The target was a DUF1330 domain-containing protein from Sphingobium.

Target sequence: MPMPTTMVVHMRIHDSGWLREYSEAVPPLLAEYGAYSFSAGKQVHRLEGTAPPPDRIAVIEFPSREAVEAFMADERYQKYKHMREAGSSSQIFIYPNAVPARGFA

Starting binder sequence: MRLTPEEEKELIDLLSQAGEAVRKAYAAYVFFDEEDERELTPEEKKRFGKIFAKAYDFLRRKLPGASPQELERLLGRAFFLAFVRLVKGR

A model of the two together, with the target as the first chain:
């Protein structure tokens, strides 16, 4: 059975010129795969560690790992993926949502 | 806590009433610094603020037992979907 899958993006932005076009093209593609972004972090603050914090953190929920893989492979996305790679340094992580959203009390 | 499909559509419709104001606000929130607001006019900021307050009140009425965190998550999802609708309609 497919499990909802969370994608977490850590991004350092080197050039912001690509963001407007990316912001208009990519969210509709995400929505086609049943994904949505419900959390985006700016002004990221490091509490511990020595690595510099990213400029942005985005949290995107997909209905499954297969949906993530299909989105990442979509031919329409490749132009924007390359724009992101040229204008930023990104790390993208995924994990299954195995724990209920409501924590244990 | 979850909205019914009909309730979620109502919420997305409500947010969409702000038109360009909601599109620009979402872009500023997610992609651009909020302090760089040259993309939104004062009228757009006011319209967004009014619609956002109505959307939050709608959520509180539909889900009176929901925590603020639950309401914020649902509002964030609806805000994203309203943005997608408006971008696709351009």
């Amino acid at each position: 059975m497919p499990m909802p899958t969370t994608m977490v993006v850590h991004m350092r932005i080197h050039d912001s010129g690509w963001l407007r076009e990316y912001s208009e093209a990519v969210p509709p593609l995400l929505a086609e795969y049943g994904a949505y972004s419900f959390s985006a972090g700016k002004q990221v603050h490091r509490l511990e560690g020595t690595a510099p914090p990213p400029d942005r953190i985005a949290v995107i929920e997909f209905p499954s790992r297969e949906a993530v893989e299909a989105f990442m492979a979509d031919e329409r996305y490749q132009k924007y993926k390359h724009m992101r790679e040229a204008g930023s340094s990104s790390q993208i992580f995924i994990y299954p949502n195995a724990v209920p959203a409501r924590g244990f009390a | 806590m979850r909205l019914t499909p009909e309730e979620e559509k109502e919420l997305i419709d409500l947010l969409s009433q702000a038109g360009e104001a909601v599109r620009k606000a979402y872009a500023a929130y997610v992609f651009f610094d909020e302090e760089d607001e040259r993309e939104l006019t004062p009228e757009e900021k006011k319209r967004f603020g009014k619609i956002f307050a109505k959307a939050y009140d709608f959520l509180r009425r539909k889900l009176p037992g929901a925590s603020p965190q639950e309401l914020e998550r649902l509002l964030g999802r609806a805000f994203f979907l309203a943005f997608v609708r408006l971008v696709k309609g351009r």

All structures and binding effects described here were predicted by computation, not measured in experiments.

## Mutant 1: E34L

E34L was predicted to bind more weakly than the starting design. In binder helix 3, E34 had only grazed target K42, and leucine merely brushed target S16 instead. Losing a negative charge near the lysine may have mattered, though contacts this faint explained little.

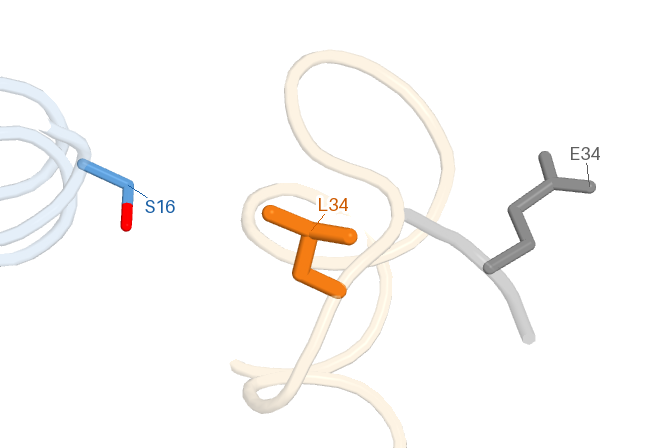
E34L near target S16, with the old binder laid onto the new pose; the old side chain is gray, the new one orange and target residues blue. Only one of the repeated predictions is pictured each time, with dashes for its possible hydrogen bonds; the discussion ignores those that don't recur across predictions.

## Mutant 2: R77W

The predicted effect of R77W was strongly negative. R77, in binder helix 5, had packed against target Y36, and with tryptophan no reliable binding pose emerged. A broad, rigid ring probably fitted poorly where a slender, flexible chain had lain.

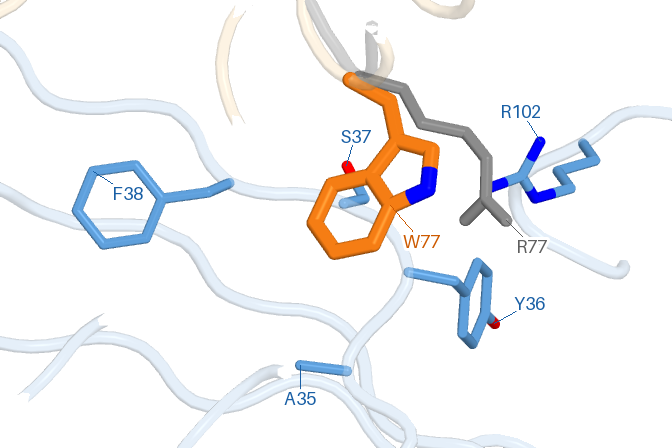
R77W with target A35, Y36, S37, F38 and R102.

## Mutant 3: R38D/L40M

R38D/L40M left predicted binding essentially unchanged, and neither mutation was kept. These binder positions, in helix 3 and the following loop, made no lasting contact with the target before or after, which probably explained why even a charge reversal was tolerated.

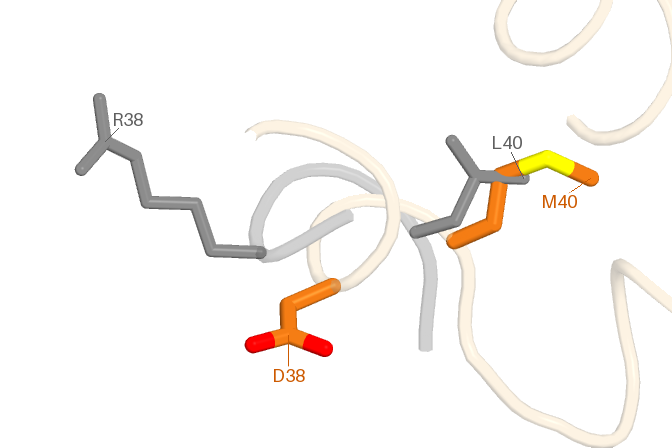
R38D/L40M, with no target residue close enough to be drawn.

## Mutant 4: Y26I/F83W

Y26I/F83W was predicted to bind much more weakly. Y26 in binder helix 2 had only skimmed target S37, whereas F83 in helix 5 had rested on target S23 and P27. The mutant could not be placed with confidence. Tryptophan may have crowded the target helix, or isoleucine may have disturbed the binder's own packing.

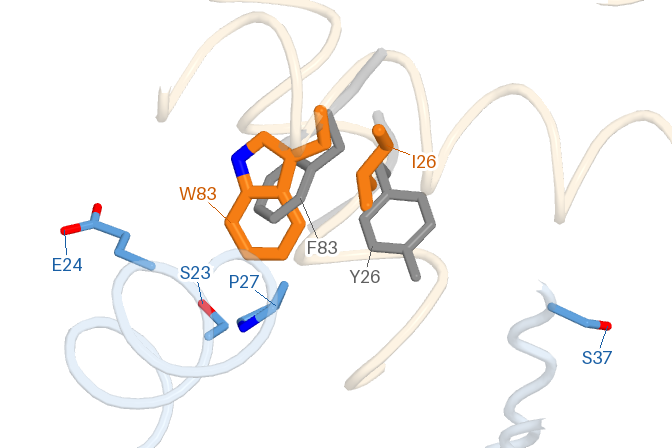
Y26I/F83W with target S23, E24, P27 and S37.

## Mutant 5: D33A/G76S/V87A

For D33A/G76S/V87A, the predicted effect was strongly negative. Binder loop residue D33 had formed a salt bridge with target R56. In helix 5, G76 had lain just within reach of target S37, and V87 had packed on target P28. Lost charge pairing, added bulk and reduced packing were all possible causes, but the uncertain pose left them unresolved.

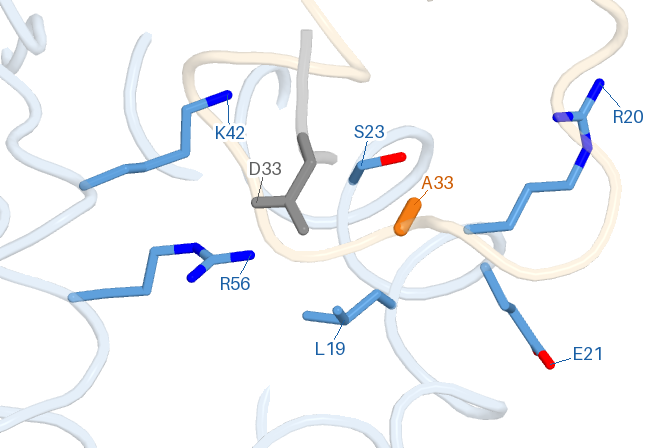
D33A, with the mutant laid onto the earlier design's pose, beside target L19, R20, E21, S23, K42 and R56.

## Mutant 6: E39A/F83A

Predicted binding fell sharply with E39A/F83A. The alanines removed the carboxylate that paired binder E39 with target R20 and the ring that F83 laid over target S23 and P27. No dependable pose remained, and the two losses could not be weighed separately.

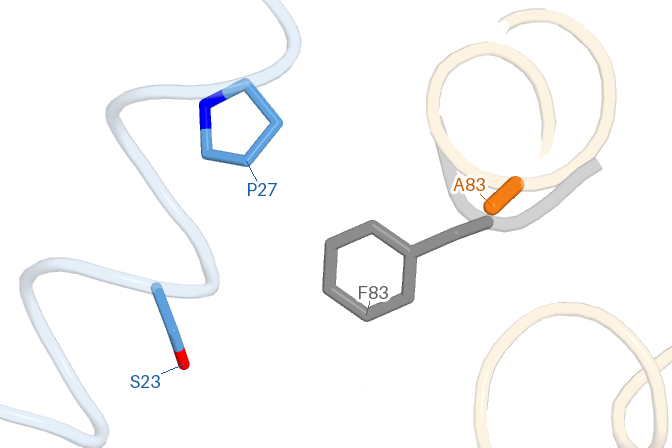
F83A with target S23 and P27.

## Mutant 7: R73S

R73S had a negative predicted effect. From binder helix 5, R73 had hydrogen-bonded to target Y36 and packed against target F38. The mutant's pose was uncertain, but serine was probably too short to replace either the polar tip or the long stem of arginine.

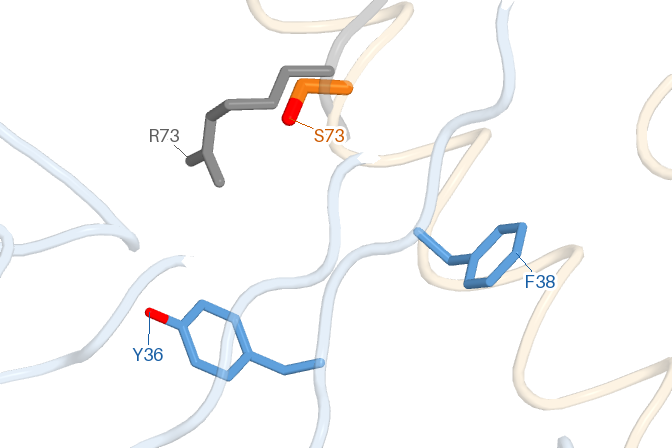
R73S with target Y36 and F38.

## Mutant 8: R77K

R77K was predicted to bind more tightly and became the current lead. Lysine kept the positive charge and the packing on target Y36. Elsewhere, binder D33 gained a salt bridge to target K42, and binder E37 replaced E39 as the partner of target R20. Given the tryptophan result, a slimmer side chain seemed to suit position 77, perhaps letting the binder settle differently.

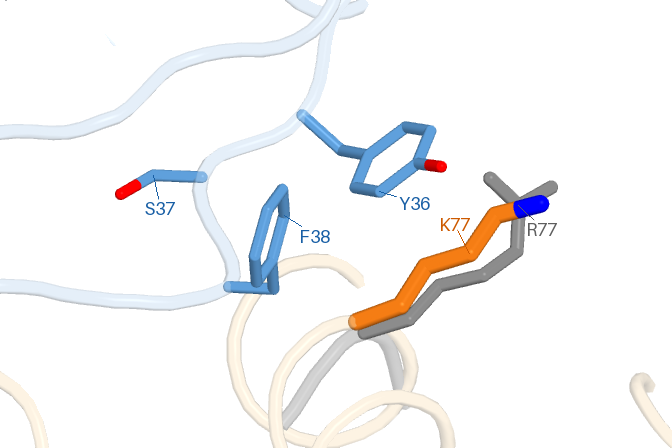
R77K with target Y36, S37 and F38.

## Mutant 9: F31Y/F79M/F83Y

Added to the current lead, F31Y/F79M/F83Y had a positive predicted effect, and all three mutations were carried forward. Where binder F83 had packed only on target P27, tyrosine also reached target S23 and hydrogen-bonded to its backbone. In helix 2, Y31 kept the packing on S23 but lost that on P27, while position 79 still made no steady target contact.

Binder E39 took target R20 back from E37, and the bridge from D33 to target K42 disappeared. The new hydrogen bond was a plausible source of the gain, though no mutant isolated it.

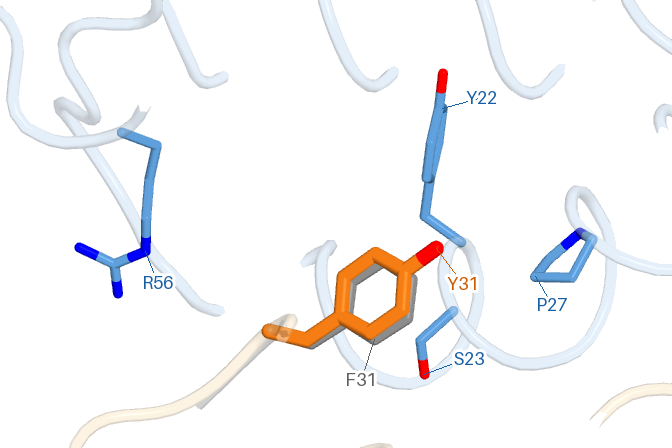
F31Y with target Y22, S23, P27 and R56.

## Mutant 10: G76N/F80L

G76N/F80L was predicted to bind far more weakly than the current lead. Binder F80 had spanned target P27, L30, Y36 and S37, with G76 one helical turn away, lightly touching target S37 and F38. No trustworthy pose was found. Leucine may have underfilled the phenylalanine's site, or asparagine may have needed room that only glycine left.

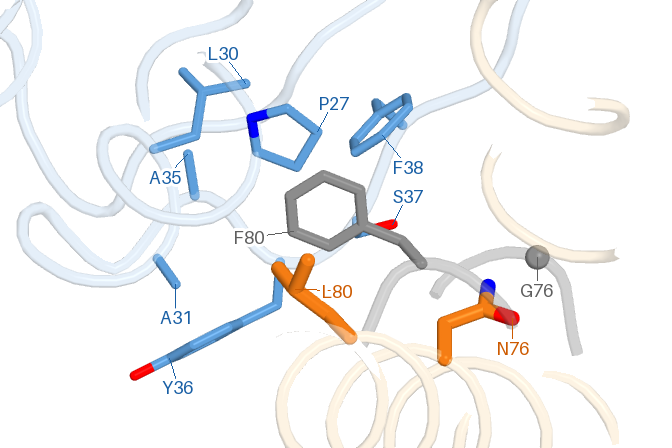
G76N/F80L with target P27, L30, A31, A35, Y36, S37 and F38.

## Mutant 11: V30F/E34D/K88E

The predicted effect of V30F/E34D/K88E was negative. Binder F30 extended valine's contact with target A40 to F38 and S39, D34 turned a faint contact with target K42 into a salt bridge, and E88 packed on target P28 as lysine had. Binder Y31 also regained target P27.

However, binder Y29 lost its backbone hydrogen bond to K42, and binder R23 came close to the like-charged target R20. These shifts may have outweighed the added contacts.

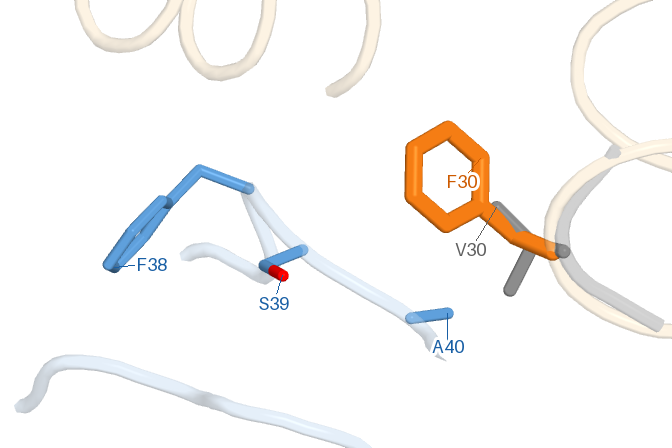
V30F with target F38, S39 and A40.

## Mutant 12: A28I/Y29M/E39A

A28I/Y29M/E39A was neutral for predicted binding and was not adopted. Binder I28 preserved the backbone hydrogen bond to target K42, while M29 lost its own and barely reached that residue. A39 gave up the salt bridge to target R20, and binder V87 moved from target E24 to P28. Neither lost bond appeared essential here, unless another change compensated.

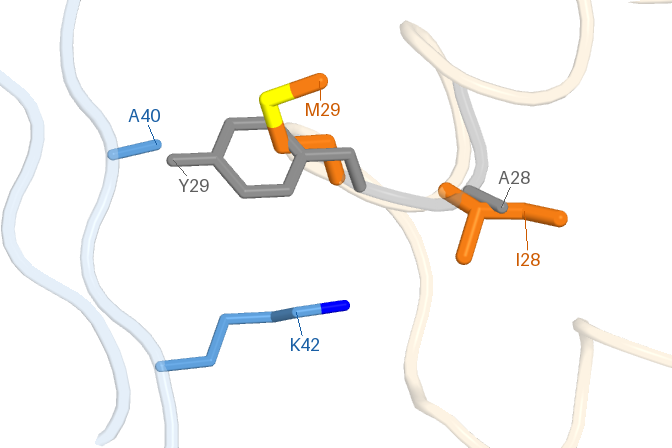
A28I/Y29M with target A40 and K42.

## Mutant 13: A27L/F32L

The A27L/F32L mutant was predicted to bind more tightly, making it the current lead. In binder helix 2, A27 had made no steady target contact, whereas leucine lightly touched target R20, S23 and E24. In the loop, L32 retained phenylalanine's packing on target L19 and R20 and its backbone hydrogen bond to target K42.

Binder Y31 regained target P27, while binder V30, F80 and Y83 lost packing on target A40, L30 and S23, respectively. The leucines may have fitted the target helix better, but the contacts gave no clear explanation.

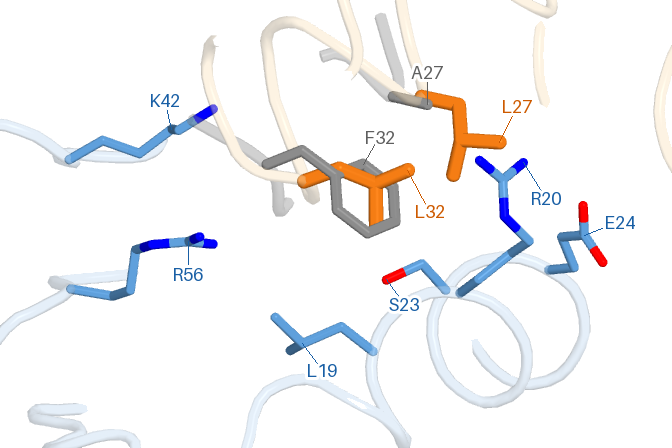
A27L/F32L with target L19, R20, S23, E24, K42 and R56.

## Mutant 14: Y31F/E39W/K77R

Y31F/E39W/K77R had a large negative effect on predicted binding. Binder F31 kept tyrosine's contacts and added target F38, while R77 stayed on target Y36 and added a hydrogen bond to its backbone. W39 packed on target R20 in place of the salt bridge. Since alanine had been tolerated at 39 in mutant 12, tryptophan's bulk or the two reversions seemed likelier causes than the lost charge.

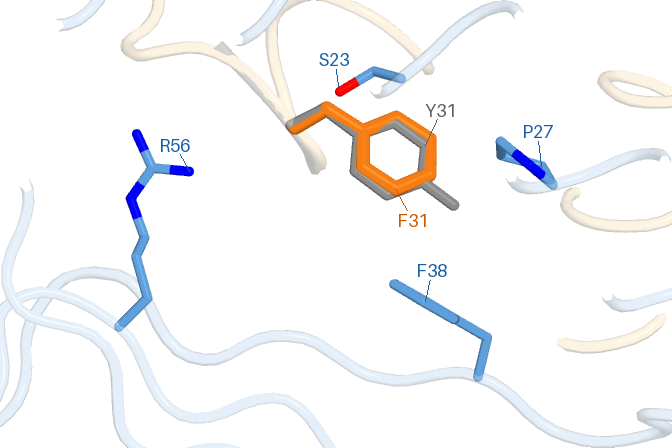
Y31F with target S23, P27, F38 and R56.

## Mutant 15: Y26F/Y29H/F80S

Much weaker binding was predicted for Y26F/Y29H/F80S. Binder F26, like tyrosine, only grazed target S37. H29 lost the backbone hydrogen bond to target K42, just brushing it and A40. S80 hydrogen-bonded to the backbone of S37 but gave up the ring's packing on target P27, Y36 and S37, probably a poor trade on this largely nonpolar patch.

Binder V30 gained packing on A40 and R73 a hydrogen bond to Y36, while R23 again approached target R20.

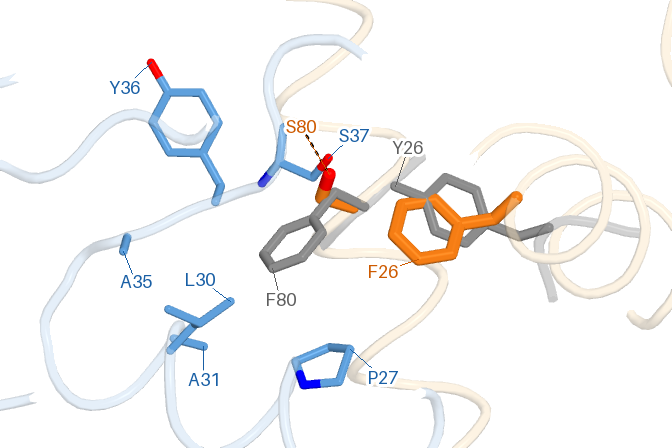
Y26F/F80S with target P27, L30, A31, A35, Y36 and S37.

## Mutant 16: D33T/R73N/F80P

With D33T/R73N/F80P, the predicted effect was strongly negative. Binder D33 had paired with target R56, R73 had packed on target F38 and paired with E61, and F80 had covered target P27, Y36 and S37. The pose became unreliable. Besides the loss of two charges and a ring, proline may have distorted helix 5.

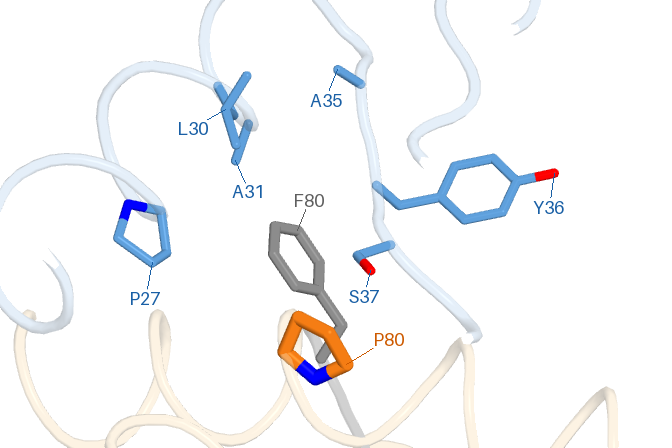
F80P, with the mutant laid onto the earlier design's pose, beside target P27, L30, A31, A35, Y36 and S37.

## Mutant 17: Y29S/R85E

Y29S/R85E was predicted to bind much more weakly. Binder S29 kept only a faint contact with target K42 in place of the backbone hydrogen bond, and position 85 in helix 5 had no steady target contact with either charge. Binder E39 lost its bridge to target R20, R23 moved near that arginine, and V30 gained packing on target A40.

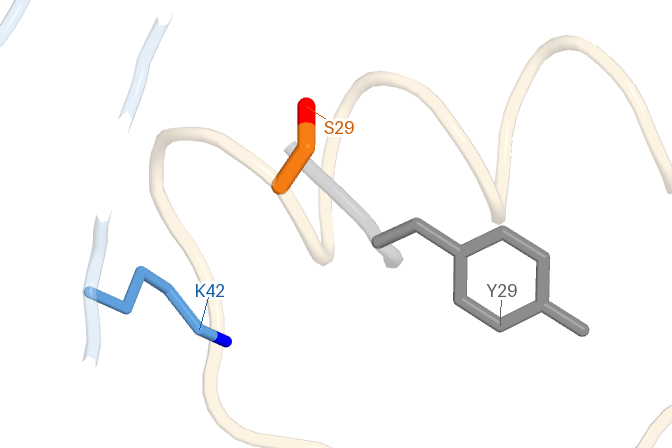
Y29S with target K42.

## Mutant 18: Y29S

On its own, Y29S also had a strongly negative predicted effect, so R85E was not needed to explain the previous result. The backbone bond to target K42 was again lost, and binder V30 again packed on target A40. Methionine had lost the same bond in mutant 12 without a net penalty, suggesting that side-chain size mattered, perhaps to support the end of helix 2.

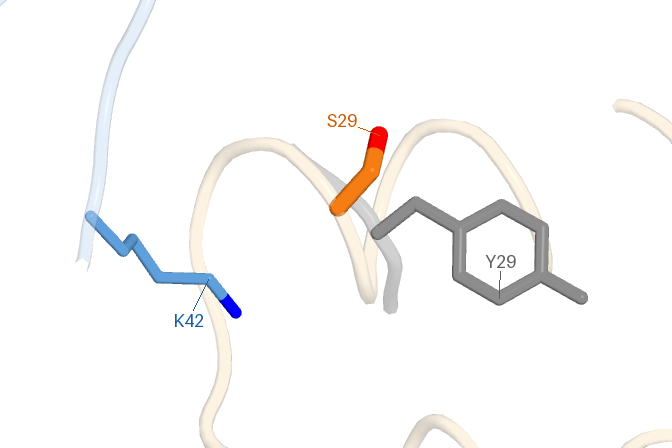
Y29S alone with target K42.

## Mutant 19: L27I/A28F/V84I

Predicted binding dropped steeply for L27I/A28F/V84I. Binder I27 brushed only target S23, losing R20 and E24. F28 kept the backbone bond to target K42, and I84 packed on target P27, P28 and A31 as valine had.

Binder V30 gained target A40, but Y29 lost its bond to K42, D33 its bridge to target R56, and V87 its packing on target E24. Added bulk or altered branching may have shifted the binder, though no single mutation could be blamed.

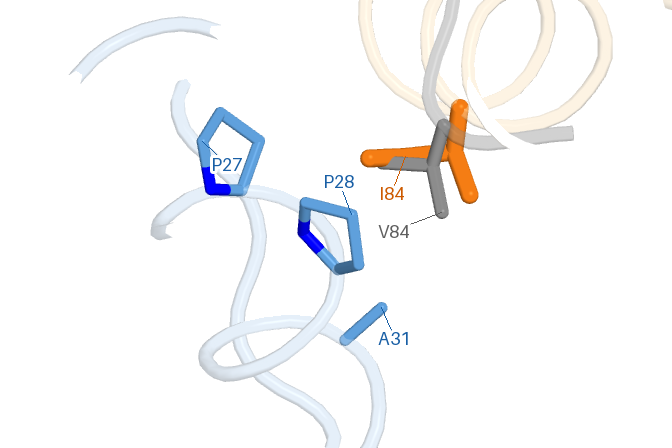
V84I with target P27, P28 and A31.

## Final design

The best design was mutant 13, carrying A27L/F31Y/F32L/R77K/F79M/F83Y. It was predicted to bind far more tightly than the starting design, with a confidently modelled interface.

Final binder sequence: MRLTPEEEKELIDLLSQAGEAVRKAYLAYVYLDEEDERELTPEEKKRFGKIFAKAYDFLRRKLPGASPQELERLLGKAMFLAYVRLVKGR

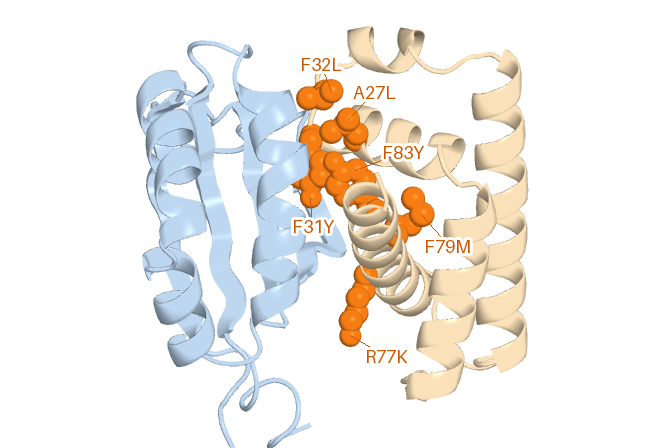
The whole final complex, with the target pale blue, the binder pale orange and side chains that differ from the start as orange spheres.

## What the predictions favored

Along binder helix 5, the predictions favored phenylalanine at 80 over target P27, Y36 and S37, and tyrosine at 83, packing on P27 and hydrogen-bonding to the S23 backbone. V84, V87 and K88 extended the packing along the target helix from E24 to A31. Long, positively charged side chains suited the other end: arginine at 73 against target F38 and E61, and lysine, in preference to arginine or tryptophan, at 77 against Y36.

In helix 2 and its loop, the favored arrangement held target K42 through backbone bonds from binder 28, 29 and 32, with a large side chain at 29. Leucines at 27 and 32 and tyrosine at 31 faced the target helix from L19 to P27, although their benefit was seen only in combinations. Binder D33 and E39 paired with target R56 and R20, the latter bridge appearing more dispensable.

The clearest changes to avoid were serine at 29 or 73, leucine at 34 and tryptophan at 77. Every mutant that replaced D33, G76 or F80, or put alanine or tryptophan at 83, was also predicted to bind much more weakly, though each carried other mutations. Extra contacts alone did not ensure tighter predicted binding.